The target is a host attachment protein from Noviherbaspirillum, or possibly one domain of it. Its binding site spans several strands, one face of a helix and a long loop that mixes charged and hydrophobic side chains.

Target sequence: MNATWIVSANASRARFFSQSNLTEPLEEINDMVNEGSRLRMVESTESDKRGPTAGTKSMHNTGGAVPNKLYEPPTTPDVREAELFARDIASYLLENQRDGRFDKLSVVAAPQFLGMLRKVLDPQVQSAIDVEIDKDYTQYNPGQLRDQIQTYKGKS

The starting design is an 89-residue minibinder: SELQQELFNLFLQYYPGGRLMFKRYQELRRNKASLSPMERRQYRGLKRLFKQLRKFVENGGELEEPDESDSEEDDELIEEFMERQLRQQ

Predicted complex (target, then binder):
């Protein structure tokens, strides 16, 4: 088996990809959402914000055209929920490794969550880790994710 | 409506791979009686997300905390909603 799996994760979501070789696109094969997480929406107008009043509630006080900031981001999972999620990811990886589904693993995870994941990964799974990136790339499409992994490898 | 489609497309932008997420949800739902504890948590996580998404889109862009219910009616509403939105892609 020559398959490489990639896990891209934070405390709220884990995305799993398979890649046959370095020139092939990543194929998304699984997706997990932490039971303790909430839907999060990025405000689409943040890049269009202007001036000191952007992104504030001061619009009704100033009468100006202030970018709308009607929602706060949802809360993230607490530490216990994140630790349980890390254990679920670790179990899923070990089960599939034992089933021969991959022989190399790339782990891409938000810095604090990567630390949690390392603590619970079986040593056999850890020995298969080819690449570790301490970044939250869960918002990237497969092409962007592949490009970031390739860039990381080129720096080493 | 146009607004609902725009809000759904915003979700797909924020949650890339949303079609796979929905397929995973459907698979877990079909096997609901036999899920392992890990799979049950995965199912509840996806269900909570899709319940919030449905309300977000139907409420014109406001997020609400989902209730903790786990009814078949919720599952049916999620599936009707998701299939309708994805068909319009």
């Amino acid at each position: 088996m020559n398959a490489t799996w990639i896990v891209s994760a934070n405390a709220s979501r884990a995305r799993f990809f398979s890649q046959s070789n370095l020139t092939e696109p990543l194929e998304e094969i699984n997706d997990m959402v932490n039971e303790g997480s909430r839907l999060r929406m990025v405000e689409s107008t943040e890049s269009d914000k202007r001036g000191p009043t952007a992104g504030t509630k001061s619009m009704h006080n100033t009468g100006g055209a202030v970018p709308n900031k009607l929602y706060e981001p949802p809360t993230t999972p607490d530490v216990r929920e994140a630790e349980l999620f890390a254990r679920d990811i670790a179990s899923y990886l070990l089960e599939n490794q034992r089933d021969g589904r991959f022989d190399k693993l790339s782990v891409v995870a938000a810095p604090q969550f990567l630390g949690m994941l390392r603590k619970v990964l079986d040593p056999q799974v850890q020995s298969a880790i080819d690449v570790e990136i301490d970044k939250d790339y869960t918002q990237y499409n497969p092409g962007q994710l592949r490009d970031q992994i390739q860039t990381y490898k080129g720096k080493s | 409506s146009e607004l609902q489609q725009e809000l759904f497309n915003l979700f797909l932008q924020y949650y890339p791979g949303g079609r796979l997420m929905f397929k995973r949800y459907q698979e877990l739902r079909r096997n609901k009686a036999s899920l392992s504890p890990m799979e049950r948590r995965q199912y509840r996580g996806l269900k909570r997300l899709f319940k919030q998404l449905r309300k977000f889109v139907e409420n014109g862009g406001e997020l609400e905390e989902p209730d903790e219910s786990d009814s078949e009616e919720d599952d049916e509403l999620i599936e009707e909603f998701m299939e309708r939105q994805l068909r319009q892609q």

All structures and binding outcomes described here are computational predictions, and none has been measured in an experiment. Each mutant is made from and compared with the parent sequence, meaning the best design up to that point. Substitutions always refer to the binder.

## Mutant 1: R41N/E65D

The R41N/E65D mutant is predicted to bind far more weakly than the parent sequence. In the parent, binder R41 on helix 3 lies against target L84 and forms a salt bridge with target D88, while binder E65, in a loop, pairs with target R38. Asparagine removes the charge at 41, and aspartate shortens the reach at 65. The mutant cannot be placed reliably on the target, and this pair alone cannot show which substitution is responsible. Neither is kept.

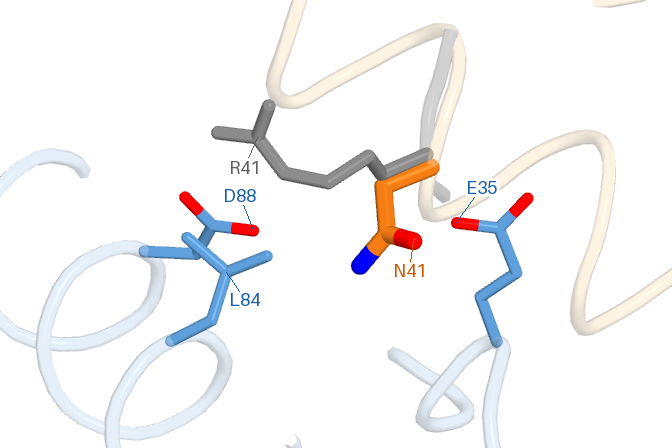
R41N overlaid on the parent pose, with the old side chain gray, the new one orange and target E35, L84 and D88 blue. Each close-up shows one of several predicted models, with close polar atoms joined by dashes; the text goes by what most predictions agree on, which may be fewer bonds.

## Mutant 2: R41D

Once R41D is made, the binder is expected to grip the target far more loosely than the parent sequence does. No dependable bound structure emerges. A short, negative side chain replaces the arginine that paired with target D88, so attraction probably turns into repulsion, with little left to cover target L84. R41 stays.

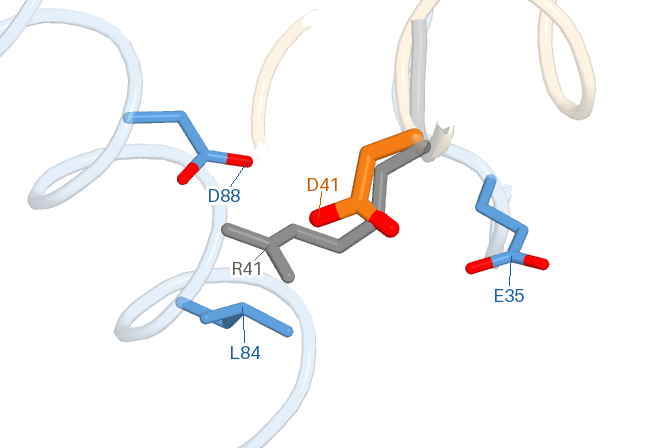
R41D overlaid on the parent pose, beside target E35, L84 and D88.

## Mutant 3: R44Y/L49S

Modelling says R44Y/L49S greatly weakens the interface. Both positions are on helix 3, where binder R44 forms a salt bridge with target E35 and binder L49 rests on target V33 and L39. Tyrosine cannot supply the positive charge, and serine is too small and polar to cover the hydrophobic patch. Either loss could explain why the mutant finds no convincing placement. The parent sequence is unchanged.

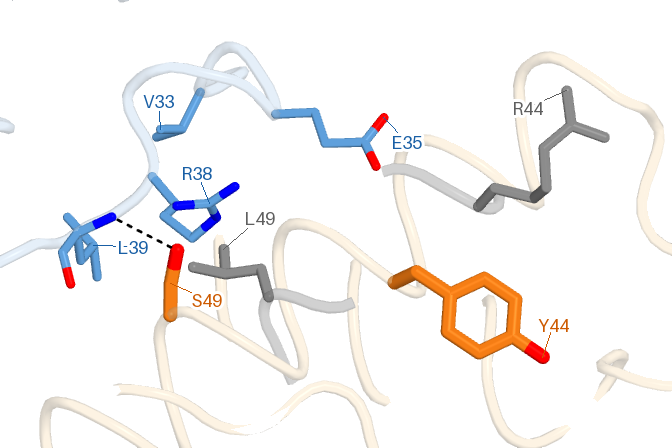
R44Y and L49S with target V33, E35, R38 and L39.

## Mutant 4: R41K

In the R41K mutant, the predicted interaction is much weaker, again with no reliable binding geometry. Lysine keeps the positive charge, so charge alone appears insufficient here. The longer reach and flat guanidinium group of arginine may be what allow it to engage target D88 while lying on target L84. That would also fit the results with asparagine and aspartate. R41 is retained.

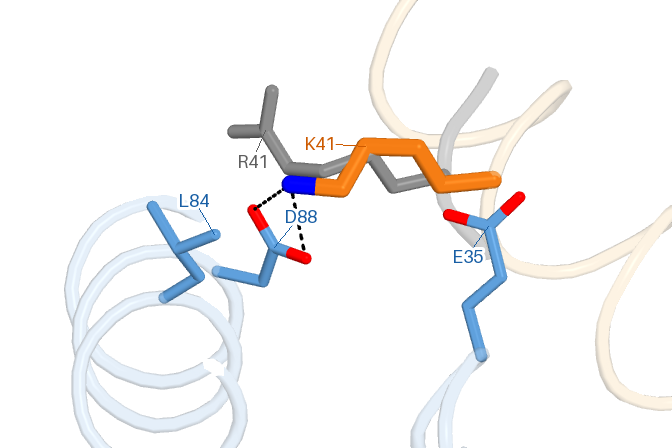
R41K with target E35, L84 and D88.

## Mutant 5: L63E

Compared with the parent sequence, the L63E mutant is predicted to bind more tightly. Binder L63 sits in a loop and touches target L39 and M41, whereas glutamate touches only M41. Elsewhere, binder M21 gains contact with target R13. The new carboxylate has no evident salt bridge partner, so the contacts do not readily explain the gain. L63E is carried forward.

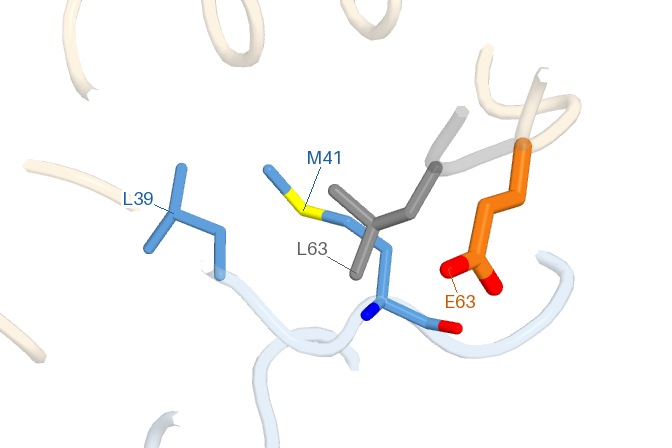
L63E near target L39 and M41, with the old binder overlaid on the new pose.

## Mutant 6: E63K

With E63K, the binder is expected to hold the target about as tightly as the parent sequence does. Lysine leaves target M41 and forms a salt bridge with target E43. Meanwhile, binder R48 loses its packing against target R38, and binder F56 comes away from target Y71. These changes may offset each other, and the loop position seems to accept either charge. E63 stays.

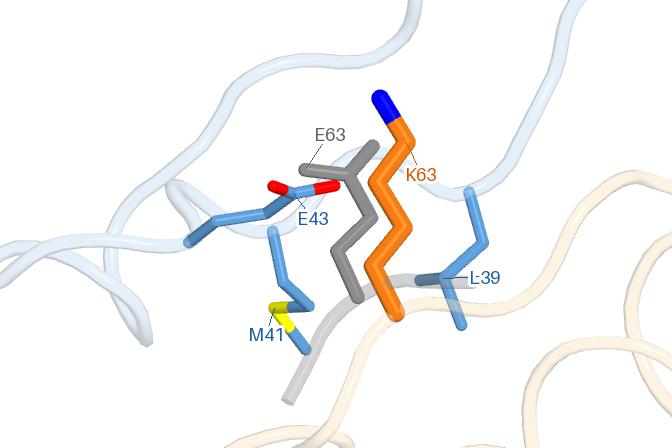
E63K with target L39, M41 and E43.

## Mutant 7: F11L

F11L sharply weakens the modelled interface. In the current parent, binder F11 on helix 1 lies against target Y71, while leucine meets target L70 instead. Contacts between binder L49 and target L39, and between binder F56 and target Y71, also disappear. The aromatic ring may therefore organize a hydrophobic cluster that the smaller, branched leucine cannot hold together. F11 is retained.

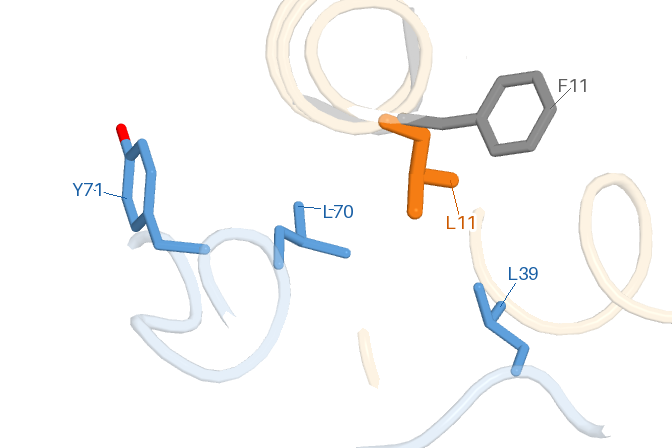
F11L with target L39, L70 and Y71.

## Mutant 8: Q42N/L46K

In the Q42N/L46K mutant, the computed interaction is greatly strengthened. Before the change, these helix 3 residues offer only packing: binder Q42 against target M32, and binder L46 against target V33. N42 keeps its contact and adds hydrogen bonds to the backbone of target D31 and V33. K46 still lies on target V33, but also reaches target D31, forming a salt bridge with its side chain and a hydrogen bond with its backbone.

Nearby, binder M21 and M38 gain contact with target V33 and M32 respectively, and binder R24 bonds to the backbone of target I29. This target strand seems to suit residues that satisfy its exposed polar groups while preserving packing. Neither substitution is tested alone, so the credit belongs to the pair, and both enter the parent sequence.

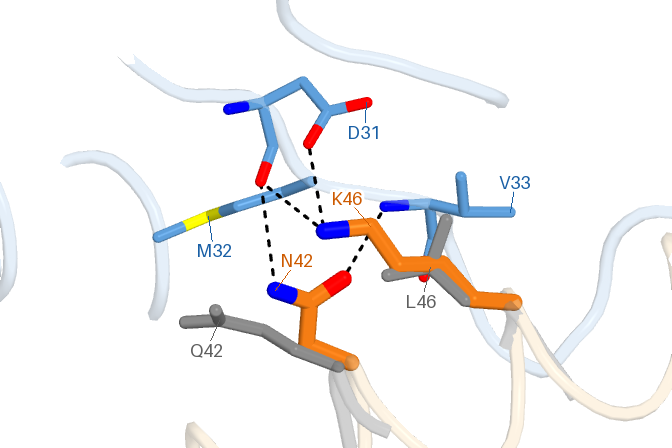
Q42N and L46K with target D31, M32 and V33.

## Mutant 9: M21E/L53V

The M21E/L53V mutant is predicted to bind more weakly than the parent sequence. Binder M21 on helix 2 rests against target D31 and V33. Glutamate keeps those contacts and gains a salt bridge with target R13, but puts its negative charge close to that of D31. On helix 3, shortening binder L53 to valine leaves it only grazing target L39 and Y71, where leucine sat against L39.

Binder L49 regains target L39, but binder M38 and K46 lose packing against target M32 and D31 respectively. Repulsion, poorer packing or both may outweigh the new salt bridge. Neither substitution is kept.

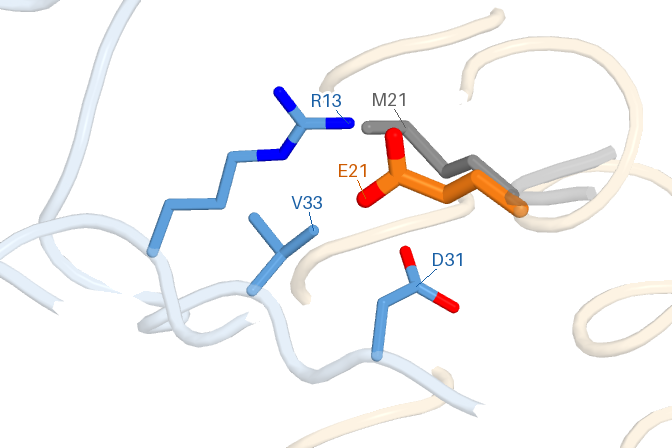
M21E with target R13, D31 and V33.

## Mutant 10: Y14L/L20Y

Once Y14L/L20Y is made, the predicted grip is about the same as that of the parent sequence. Binder Y14 on helix 1 touches target Y71 and bonds through its own backbone to target Q139; leucine shifts to target M41 and V42. On helix 2, binder Y20 keeps leucine's contacts with target E28, I29 and N30, extends to D31 and hydrogen bonds to the backbone of I29 and N30.

However, binder R24 loses its bond to target I29, and binder M21 and K46 lose packing against target D31. The new contacts may simply replace old ones, and the parent sequence stands.

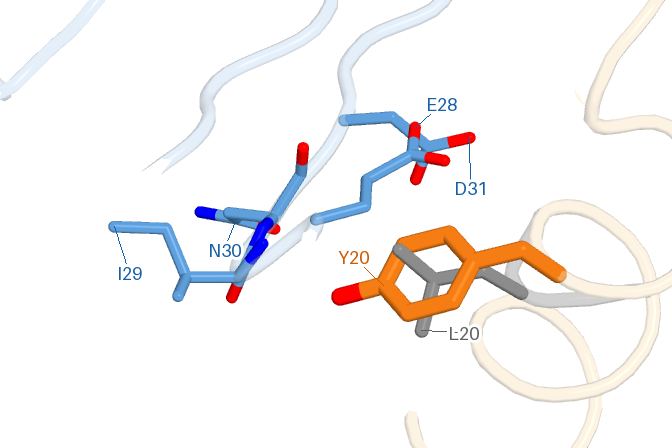
L20Y with target E28, I29, N30 and D31.

## Mutant 11: E6D/L20F

Modelling says E6D/L20F leaves the interface about as strong as before. Binder E6 on helix 1 contacts target M59, while the shorter aspartate only brushes target P67. Binder F20, like tyrosine, extends to target D31. Again binder M21 loses contact with that residue, and binder R24 loses its bond to target I29. An aromatic ring at 20 seems to fit, but at its neighbours' expense. Neither substitution is adopted.

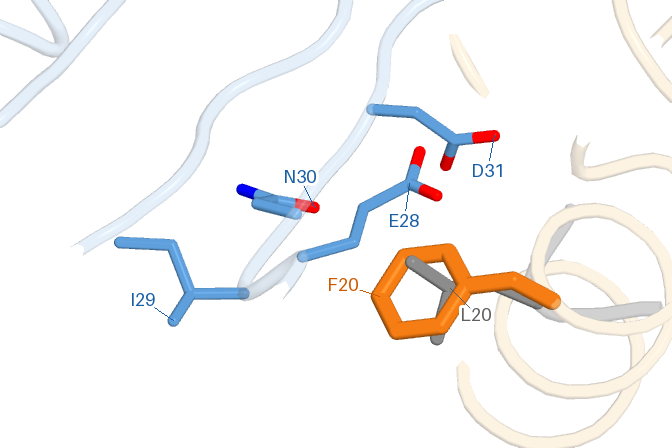
L20F with target E28, I29, N30 and D31.

## Mutant 12: E6L/F56Q

In the E6L/F56Q mutant, the predicted interaction is preserved. Binder position 6 trades target M59 for P67, and binder L7 picks up target M41 and K69. On helix 3, glutamine keeps the contact that binder F56 makes with target M41 and adds a hydrogen bond to the backbone of target L39. These additions may compensate for losing the ring. With no clear gain, the parent sequence remains.

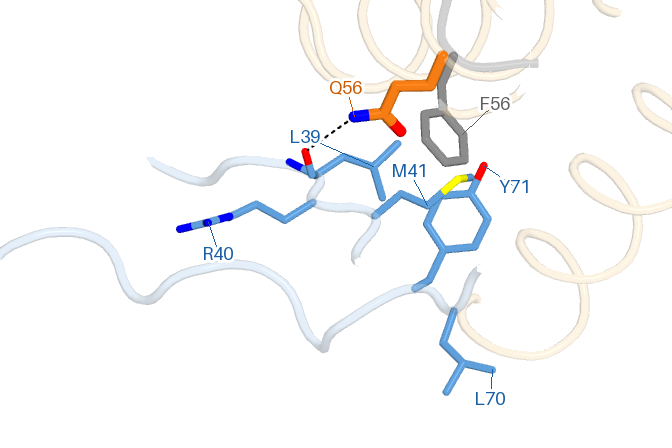
F56Q with target L39, R40, M41, L70 and Y71.

## Mutant 13: Q52E/P66V

Against the parent sequence, the Q52E/P66V mutant is predicted to bind more tightly. Binder Q52 on helix 3 touches target L39 and hydrogen bonds to its backbone. The similarly shaped glutamate retains both interactions and adds packing and a salt bridge with target R38. Binder position 66, in a loop, makes no consistent target contact as either proline or valine.

Binder Y14 also settles against target M41 and V42, giving up its bond to target Q139, and binder Y15 bonds to the backbone of target R40. The new charge pair is a plausible source of the gain, but an indirect effect of P66V cannot be separated from it. Both substitutions are carried forward.

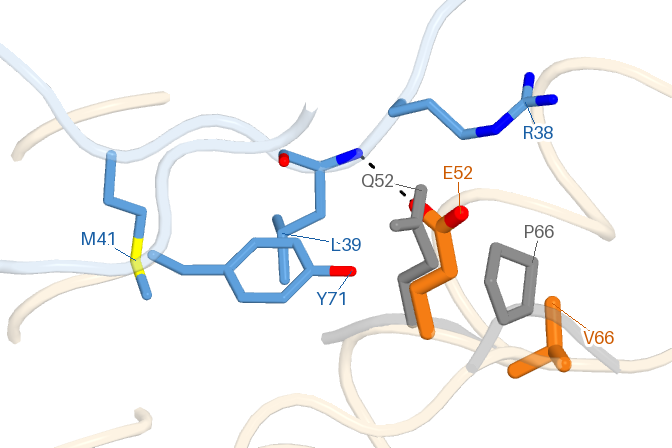
Q52E and P66V with target R38, L39, M41 and Y71.

## Mutant 14: Y14L/R48K

With Y14L/R48K, the binder is expected to grip about as tightly as the parent sequence does. Binder Y14 now covers target M41, V42, E43 and P52, of which leucine keeps M41 and E43. On helix 3, binder R48 bonds to the backbone of target E35 but sits near the like charge of target R38. Lysine keeps that bond, adds another to the backbone of target S37 and avoids R38. Binder E65 pairs with target R38, while binder E52 loses its packing there. Gains and losses appear to balance, and neither substitution is kept.

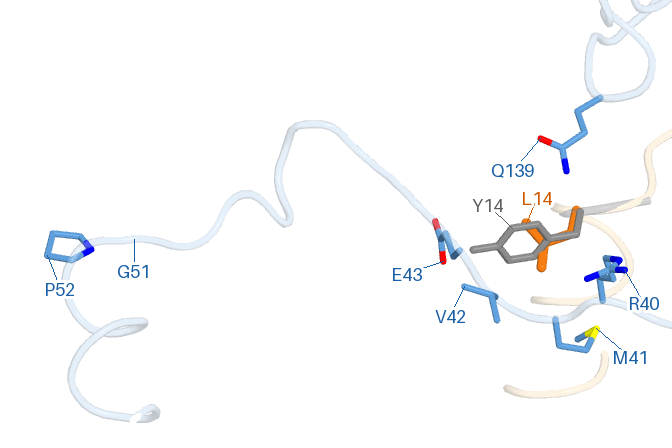
Y14L with target R40, M41, V42, E43, G51, P52 and Q139.

## Mutant 15: E6R/E63L

E6R/E63L leaves the modelled strength of the interface essentially unchanged. Binder position 6 has no stable target contact before or after. Restoring leucine at binder position 63 exchanges target Y71 for L39, and binder E65 gains a salt bridge with target R38. The earlier advantage of E63 may depend on the surrounding sequence, although the accompanying E6R prevents a clean comparison. The parent sequence stays.

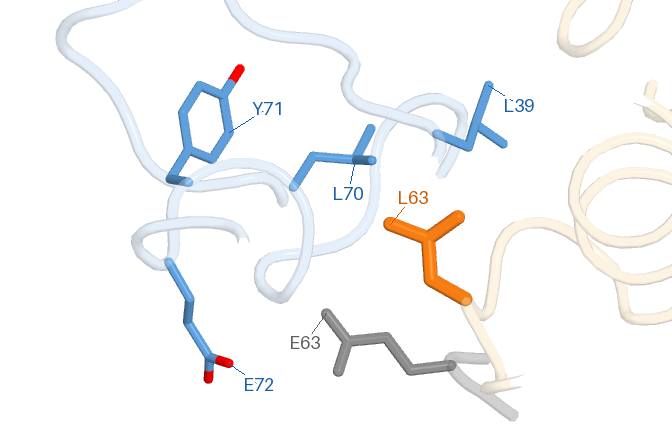
E63L with target L39, L70, Y71 and E72.

## Mutant 16: Y14M/R48Q

In the Y14M/R48Q mutant, the computed interaction holds at about the parent's level. Methionine gives up the broad contact of binder Y14 and only skims target R40 and Q139. Binder Q48 still lies against target R38, now without charge repulsion, but loses the bond to the backbone of target E35. Relief of repulsion may offset the losses, or these contacts may contribute little. Neither substitution is adopted.

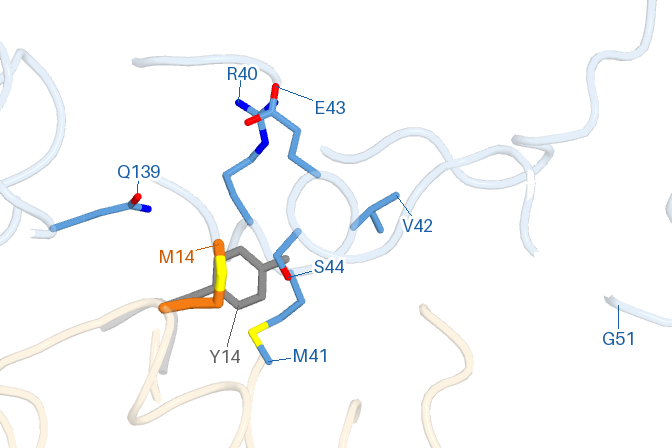
Y14M with target R40, M41, V42, E43, S44, G51 and Q139.

## The final design

The best design overall is mutant 13, which carries Q42N/L46K/Q52E/L63E/P66V and is predicted to bind far more tightly than the starting design.

Final sequence: SELQQELFNLFLQYYPGGRLMFKRYQELRRNKASLSPMERRNYRGKKRLFKELRKFVENGGEEEEVDESDSEEDDELIEEFMERQLRQQ

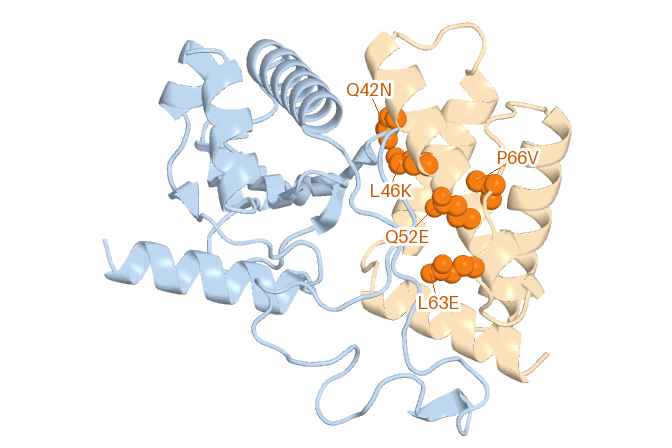
The final complex, with the target pale blue, the binder pale orange and side chains that differ from the start as orange spheres.

## What this target wants

The predictions favor a binder whose helix 3 matches the target's charges and exposed backbone. The clearest requirements are arginine at binder position 41, facing target D88 and L84, and phenylalanine at binder position 11 on helix 1, near target L39 and Y71. Binder N42 and K46 are favored together for bonding to the target strand from D31 to V33. An acidic residue at binder position 52 appears to suit target R38, though it is tested only alongside P66V.

The predictions argue against even the conservative R41K and F11L. From paired substitutions, they also suggest keeping a positive charge at binder position 44 and leucine-sized hydrophobic residues at 49 and 53, and avoiding an acid at 21 beside target D31. Binder positions 6, 14, 20, 48, 56 and 63 tolerate more variety in the combinations tried, making them the safer places to vary the design.